# Fitting a minibinder to the strands of YjdI

The surface in question on YjdI, a putative Fe-S cluster protein from Actinomycetes, consists of two β-strands and a hydrophobic patch of valine and leucine side chains. The strands offer backbone hydrogen bonds to a partner, and the patch offers a place to bury nonpolar groups. A series of variants of a 77-residue minibinder was compared against this surface. All structures and binding effects here are model predictions, so experiments might tell a different story.

Target sequence: MTEPATHDPFDDGKRYSGPEILVSYDARRCRHARECVRGLPKVFDVGRRPWILPGAAPGDEVATVIRRCPTGALQYRPTTGADTEQPDPVTTVRAVPGGPLLLRGDLRVWTDQPGVGVGMRRETRMAACACGATGLAPYCDGSCGVEL

Starting binder: MTKIIIVLKNGNELTIIIDKKGKIKIKLKKPKDTKITFKDNTLRLDSNGSYIIDSVDPKKLKKLDEELLKAIKKLLQ

Predicted starting complex, target first:
Amino acid sequence: MTEPATHDPFDDGKRYSGPEILVSYDARRCRHARECVRGLPKVFDVGRRPWILPGAAPGDEVATVIRRCPTGALQYRPTTGADTEQPDPVTTVRAVPGGPLLLRGDLRVWTDQPGVGVGMRRETRMAACACGATGLAPYCDGSCGVEL
Amino acid sequence: MTKIIIVLKNGNELTIIIDKKGKIKIKLKKPKDTKITFKDNTLRLDSNGSYIIDSVDPKKLKKLDEELLKAIKKLLQ
């Protein structure tokens, strides 16, 4: 533990366990991009309870599909000694018209607005509110009304 | 105010500041060492090369959101 003030987004979500990988899902940050359902329907099935079964595919395949999530609502931790998620080597900033900024990279995020709490947060993937109306600062919570 | 600091591999920093009204400012420290490209409404910053971005054509920025376009234009000044 080298950063007591740094918050890990894995800790914010509901946990789902598999033999090779742990998955965390924070529904507040989900914008229904559907990359997970399309990528691994055996693992991510909205018609099932629990809707995430991390053991239904190899852990590295689950991690790959989770990294497609643009908002960071899905997080993972391998149990096999495989690496945790690393920031993309190329930083990207994508503006969704009328909606959030979608960011990938080695991100340090701070806000003075009420939301998830004041403090420095570390992210690798996030949707940052750019409409001013979020209840989950600094993250987009869908208040902008724009689909991703 | 939200501040997003992005640490690039070459030690440069990209800072994005978003105010309460949704106004966006982008600052890139030491832009000479960062390759910047824009494609498909996406700004990409790659610090592995030594390219100087001195010619982002405003015509090629048509796909970018108006607020991000303003910030990119300021970055290139």
């Amino acid at each position: 533990m080298t950063e007591p003030a740094t918050h890990d987004p894995f800790d914010d979500g509901k946990r789902y366990s598999g033999p090779e990988i742990l998955v965390s899902y924070d529904a507040r940050r989900c914008r229904h991009a559907r990359e997970c359902v399309r990528g691994l329907p055996k693992v991510f099935d909205v018609g099932r309870r629990p809707w995430i079964l991390p053991g239904a595919a190899p852990g590295d395949e689950v991690a790959t599909v989770i990294r497609r999530c643009p908002t960071g609502a899905l997080q993972y931790r391998p149990t096999t000694g495989a690496d945790t998620e690393q920031p993309d080597p190329v930083t990207t900033v994508r503006a969704v018209p009328g909606g959030p900024l979608l960011l990938r990279g080695d991100l340090r995020v701070w806000t003075d607005q009420p939301g998830v709490g004041v403090g420095m947060r570390r992210e690798t993937r996030m949707a940052a509110c750019a409409c001013g109306a979020t209840g989950l600062a600094p993250y987009c919570d869908g208040s902008c009304g724009v689909e991703l | 105010m939200t501040k997003i600091i992005i640490v690039l591999k070459n030690g440069n920093e990209l800072t994005i500041i978003i105010d309460k009204k949704g106004k966006i400012k982008i600052k890139l420290k030491k832009p000479k060492d960062t390759k910047i490209t824009f494609k498909d409404n996406t700004l990409r910053l790659d610090s592995n090369g030594s390219y100087i971005i001195d010619s982002v054509d405003p015509k090629k920025l048509k796909k970018l959101d108006e607020e991000l376009l303003k910030a990119i234009k300021k970055l290139l000044q």

In the starting model, the binder's first strand paired with target D106, R108 and W110, and its fifth strand paired with target T91 and V93. Binder I4, I6, I16 and I24 supplied hydrophobic contacts, while D65 and L68 on the helix rested against target A95.

Each mutant was made from, and compared with, the best design so far, called the parent. In what follows, residues numbered up to 77 belong to the binder, and higher numbers belong to the target.

## The paired strands and their surroundings

I4F/V7H seemed to diminish predicted affinity, and the parent was kept. Both positions lay on the first strand, where I4 had nestled against target L103 and V109 and V7 had made a backbone hydrogen bond with D106. The mutant could not be placed reliably on the target. Phenylalanine may have been too bulky for the isoleucine's site, though the histidine could also have contributed.

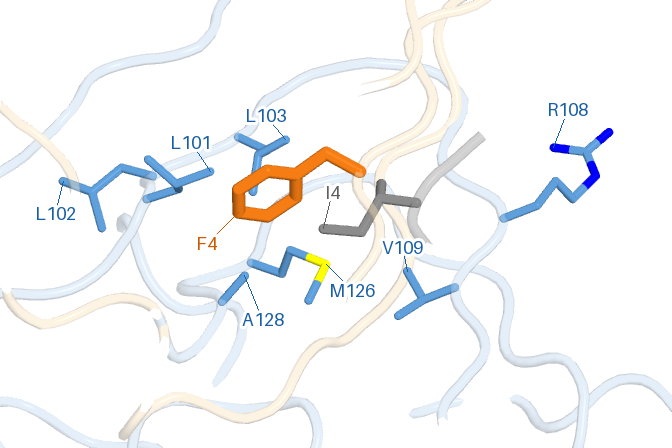
I4F is overlaid on the parent's pose near target L103, V109 and M126, with the old side chain in gray, the new one in orange and target residues in blue. Here and below, any dashes link polar atoms that lie close in one sampled model; some don't hold up in repeat predictions, and the text doesn't count them.

The predicted binding outcome for Y51K was a wash, so the parent stayed. Neither tyrosine nor lysine at this sixth-strand position kept a lasting contact with the target, which probably explained the tolerance. Elsewhere, binder K3 and V7 picked up packing against target W110 and R108, and L75 replaced L68 against A95.

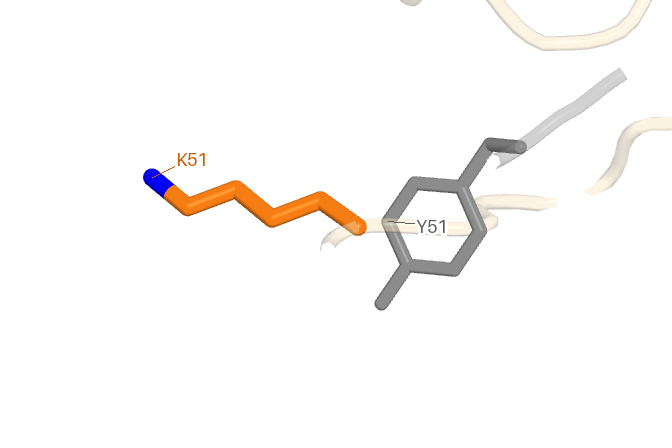
Y51K is shown with the parent overlaid on the mutant's pose and no target residue near enough to draw.

K20G/D65S performed on a par with the parent in the model and was not retained. Loop residue 20 only grazed the target as either lysine or glycine. On the helix, serine gave up the contact D65 had made with target A95, and L68 lost it too, but L75 and L76 moved against that alanine, perhaps compensating.

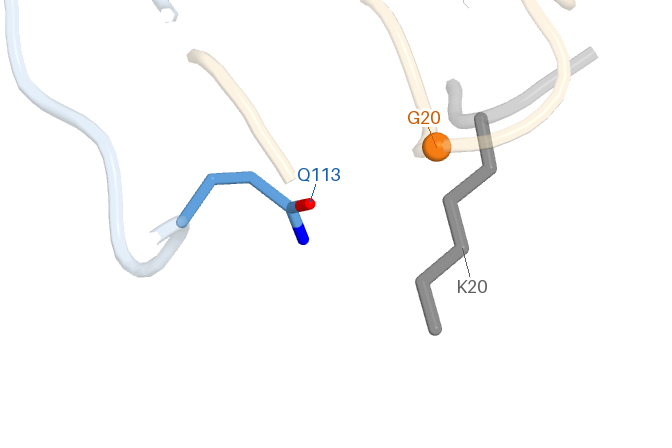
K20G is shown beside target Q113.

I16K/L45S appeared to cut predicted affinity sharply and was discarded. I16 on the second strand had leaned on target V93, while L45 on the fifth had both packed against T91 and bonded to its backbone. No dependable bound arrangement emerged for the mutant. Burying a charge or a hydroxyl is costly without a polar partner, so either mutation could have spoiled this nonpolar face.

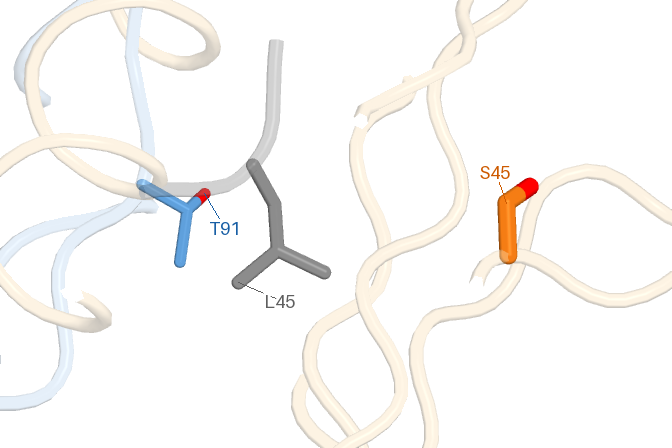
L45S is overlaid on the parent's pose beside target T91.

## The patch around target V93 and A95

For D54L/L68F, the computed outcome was a large gain in binding, and this mutant became the parent. D54 on the sixth strand had made no lasting target contact, whereas leucine settled against V93. On the helix, phenylalanine kept the contact with A95 and offered a broader nonpolar surface.

The binder also shifted. Fifth-strand L43 lost its backbone bond to target V93, and T42 left T92 and R94. The sixth strand now ran along that stretch of the target, with Y51 against V90, while K3 met W110 and K20 met Q113. Replacing a carboxylate with leucine plausibly made the sixth strand easier to bury, but the two mutations came together and shared the credit.

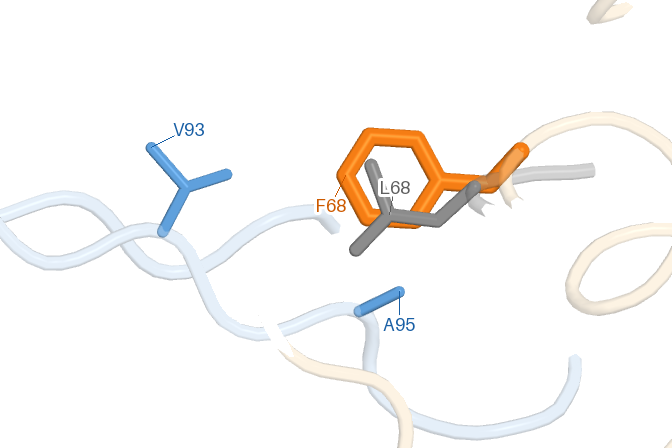
L68F is shown with target V93 and A95.

## The first strand and its neighbors

T2W/K3W performed far worse than the new parent in the prediction and was dropped. T2 had hydrogen-bonded to target T111 and touched P138, but tryptophan lay against Q113 instead. At position 3, the backbone bond and packing with W110 dwindled to a glancing touch. The binder shifted, and I4 lost V109, suggesting that two large rings did not fit this end of the paired strand.

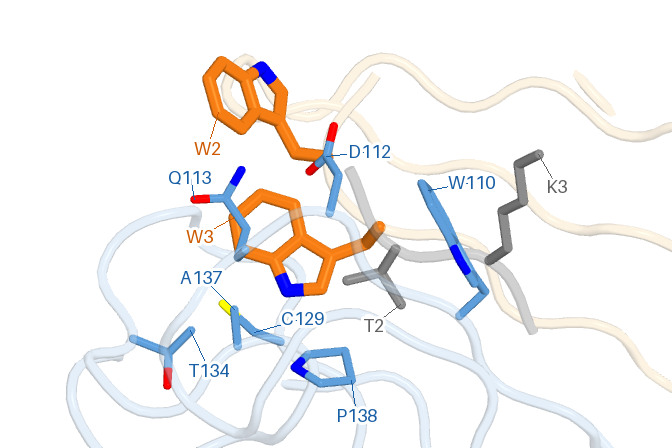
T2W and K3W are shown near target W110, Q113 and P138, with the parent overlaid on the mutant's pose.

K20R/S55V seemed to lower modelled affinity, leaving the parent in place. Arginine preserved both the loop's charge and its contact with target Q113. On the sixth strand, S55 had made backbone bonds with V93 and A95, and valine kept only the first. Binder D65 also lost P97, so loosening at this end of the interface was a plausible cause.

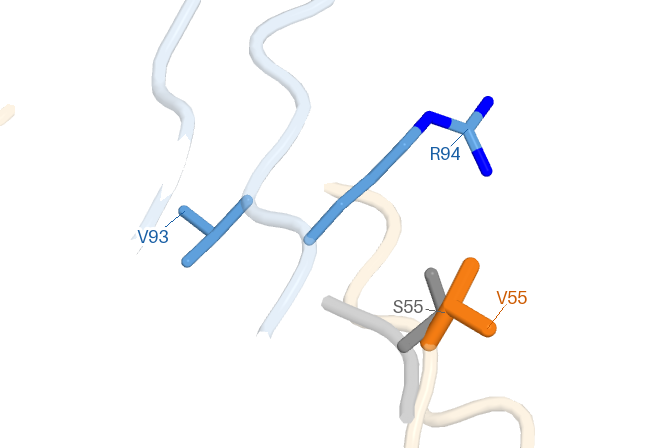
S55V is shown with target V93 and R94.

The expected result of I5R/I16L was a loss of binding, and neither mutation was kept. Arginine maintained the backbone bond with target R108 but pressed one positive side chain against another. Leucine at 16 still touched V93, while the helix lost contacts with A95 and P97. Charge repulsion was a likely contributor, although leucine's different shape may also have mattered.

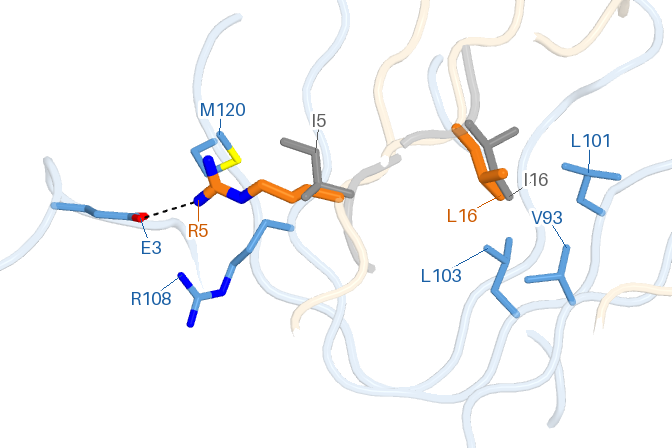
I5R and I16L are shown with target R108, V93, L101 and L103.

I4L/I16T was predicted to fare far worse than the parent and was set aside. The two isoleucines had covered target L103, V109 and V93, and without them the model found no convincing placement. Leucine moves the branch point of the side chain, and threonine is smaller and more polar. Together with the earlier mutants, this suggested a preference for isoleucine, though neither position was ever changed alone.

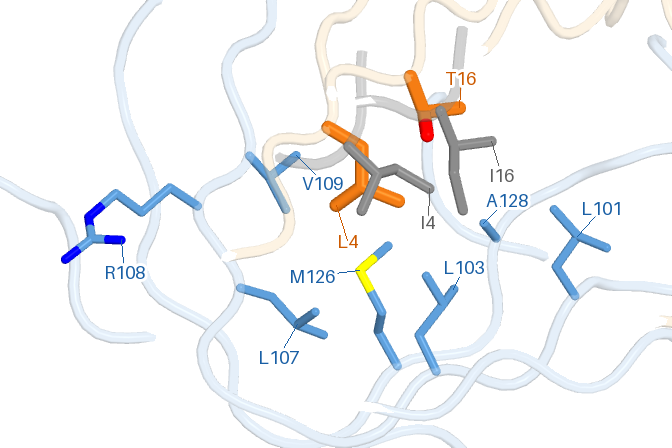
I4L and I16T are shown with target L101, L103, L107 and V109.

## The sixth strand along target V90 to V93

I52N/L54W appeared to weaken computed affinity greatly, so the parent stood. I52 had rested on target T91 and L54 on V93, and neither replacement held a contact. Binder N41 and T42 engaged the target instead, somewhat as in the starting design. A polar asparagine and an oversized tryptophan may have made the sixth strand a poorer partner.

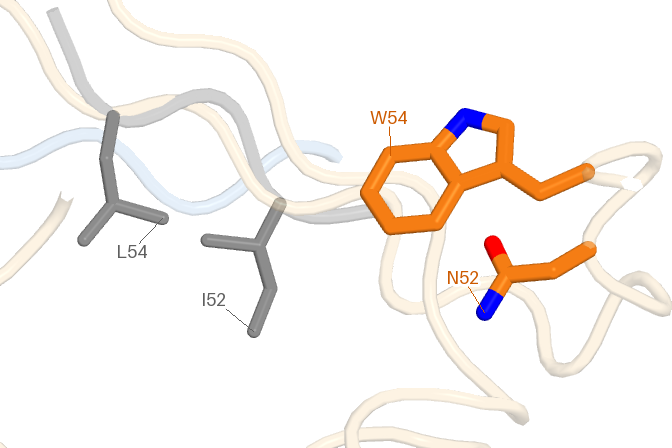
I52N and L54W are shown with the parent overlaid on the mutant's pose and no target residue within drawing range.

For D19F/I53E, the modelled outcome was a large loss, and the parent was again kept. Position 19 on the second strand had no lasting target contact in either form. I53 had packed against target V90 and made backbone bonds with T91 and V93, of which glutamate retained only the V93 bond. The helix also lost contacts with A95 and P97. A carboxylate was probably a poor neighbor for V90, though an indirect effect of D19F remained possible.

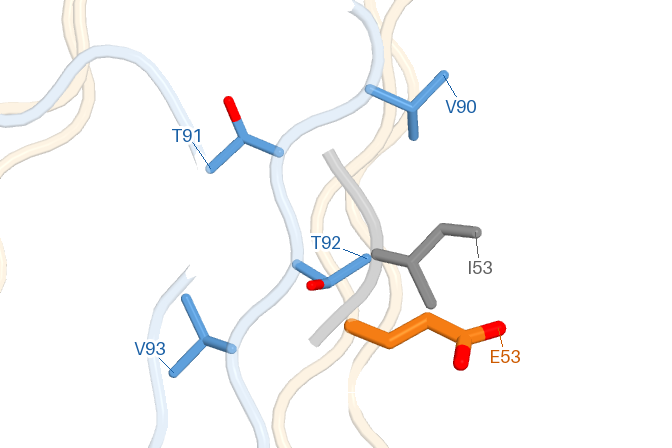
I53E is shown along target V90, T91, T92 and V93.

Y51K/I52V performed better than the parent in the prediction and took its place. Lysine kept tyrosine's packing against target V90 and its backbone bond with T91, and valine touched T91 as isoleucine had. Binder K20 lost Q113. These contacts did not explain the gain, although lysine's long hydrocarbon stem and valine's liking for strands made both reasonable fits. Y51K alone had been neutral in a different binding arrangement, so that result could not assign the credit here.

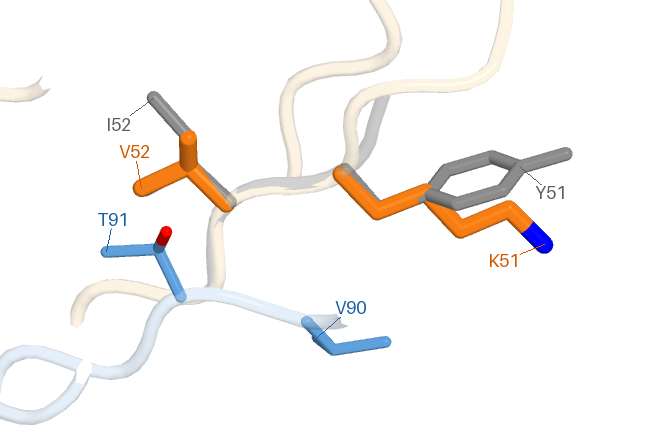
Y51K and I52V are shown with target V90 and T91.

## The N-terminus and the approach to the helix

K3Y/F68N seemed to reduce predicted affinity and was not carried forward. Tyrosine at 3 preserved the backbone bond and packing with target W110, although neighboring M1 lost its contact with that ring. F68 had by now been touching V93, A95 and L101, and asparagine held none of them. Removing this hydrophobic cover was the likelier cause.

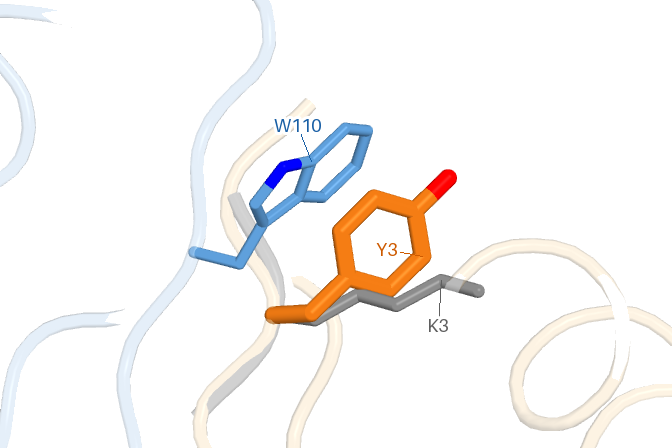
K3Y is shown beside target W110.

The computed outcome for M1Q/I6Y was a large loss of binding, and the parent remained. Glutamine kept the backbone-mediated bonds to target T111 and D112 but lost methionine's packing against W110. Tyrosine at 6 reached beyond T91 to D106 and L107, while binder V7, K60 and K62 lost packing against D106, P97 and G98, respectively. The larger ring may have crowded the interface despite touching more of the target.

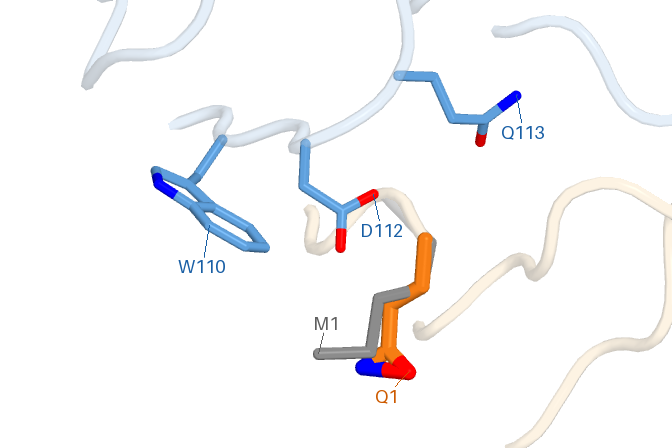
M1Q is shown with target W110, D112 and Q113.

M1I/K62L bound less well than the parent in the model and was dropped. Like glutamine, isoleucine preserved the hydrogen bonds at position 1 without packing against target W110. In the loop before the helix, K62 had lain against P97 and G98, whereas leucine made no lasting contact, and nearby L64 and D65 lost A130 and P97. Reach and flexibility may have mattered more than hydrophobicity at the mutated sites.

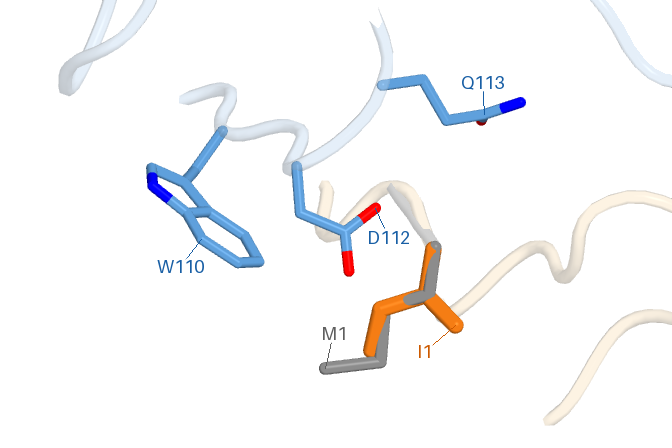
M1I is shown with target W110, D112 and Q113.

## The helix and the target's loops

L64V seemed to enhance predicted affinity, and this mutant became the parent. Leucine on the helix had touched target A130, whereas valine sat against G98 and C131, which belong to two different loops. Binder K62 lost P97 along the way. As the only mutation, L64V earned the credit, perhaps because its compact side chain fitted more snugly where the loops meet.

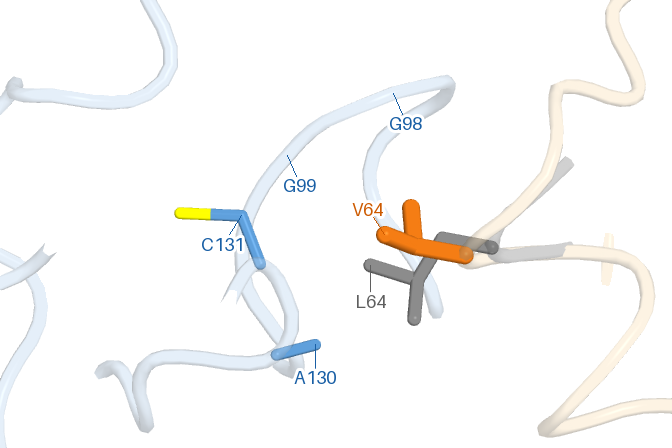
L64V is shown with target G98, G99, A130 and C131.

For K62Y/V64S, the predicted result was a loss, so the parent was retained. Tyrosine gave up lysine's contact with target G98, and serine kept neither of valine's contacts with G98 and C131. Small size alone was apparently insufficient at 64, though the change at 62 could have accounted for some or all of the decline.

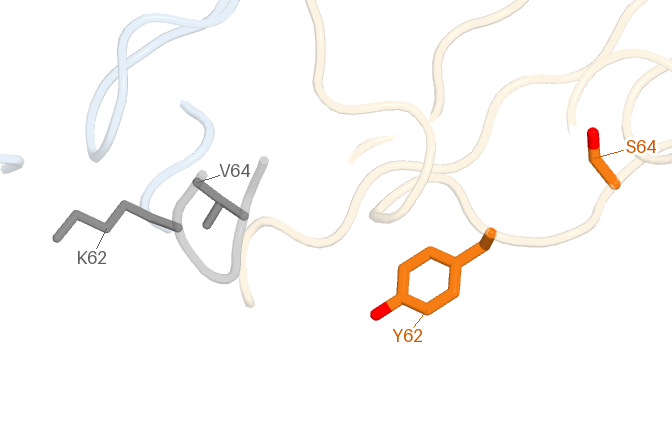
V64S and K62Y are shown with the parent overlaid on the mutant's pose and no target residue close enough to appear.

S55E/F68L performed worse than the parent in the model and was not adopted. Glutamate kept the backbone pairing with target V93, packed against R94 and hydrogen-bonded to the backbone of A95, replacing serine's backbone-to-backbone bond there. Leucine at 68 lost the ring's contacts with V93, A95 and L101, and binder K62 and V64 slipped off G98. As with F68N, the loss pointed toward a need for phenylalanine's reach, without isolating it.

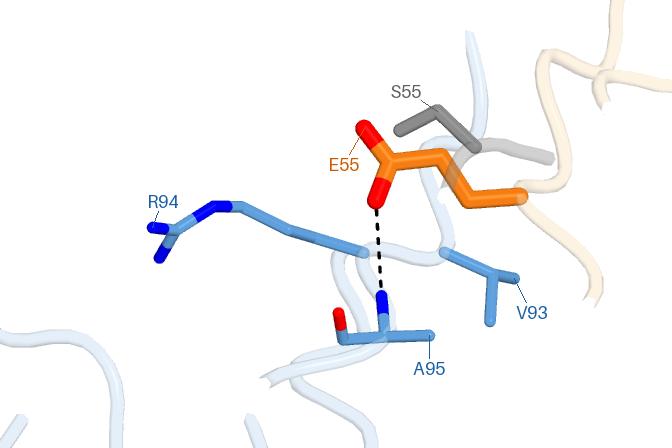
S55E is shown with target V93, R94 and A95.

## The whole interface

The best design carried Y51K/I52V/D54L/L64V/L68F and was predicted to bind far better than the starting binder.

Final binder: MTKIIIVLKNGNELTIIIDKKGKIKIKLKKPKDTKITFKDNTLRLDSNGSKVILSVDPKKLKKVDEEFLKAIKKLLQ

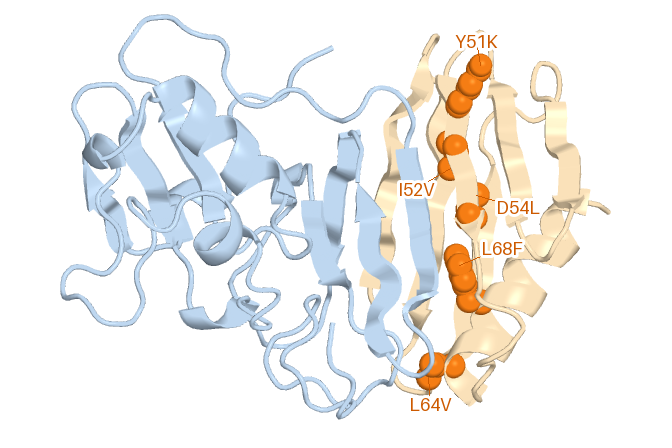
The final complex is shown with the target in pale blue, the binder in pale orange and the side chains that differ from the start as orange spheres.

The predictions favored a binder that paired with both target strands. Binder K3, I5 and V7 bonded to the backbone of W110, R108 and D106, with M1 and T2 securing the end at T111 and D112. On the other side, K51, I53 and S55 paired with target T91, V93 and A95.

The preferred side chains for packing were nonpolar and closely sized: isoleucine at 4 against target L103 and V109, isoleucine at 6 and valine at 52 against T91, isoleucine at 53 against V90, and isoleucine at 16 and leucine at 54 against V93. On the helix, the models favored a compact valine at 64 against G98 and C131, and a phenylalanine at 68 spanning V93, A95 and L101. Flexible M1 and K62 and the small S55 also looked worth keeping.

Most mutations came in pairs, so the cautions are inferences. The predictions argued against polar or charged residues at these hydrophobic positions, a positive charge facing target R108, and bulky aromatic rings at binder positions 2, 4, 6 and 54.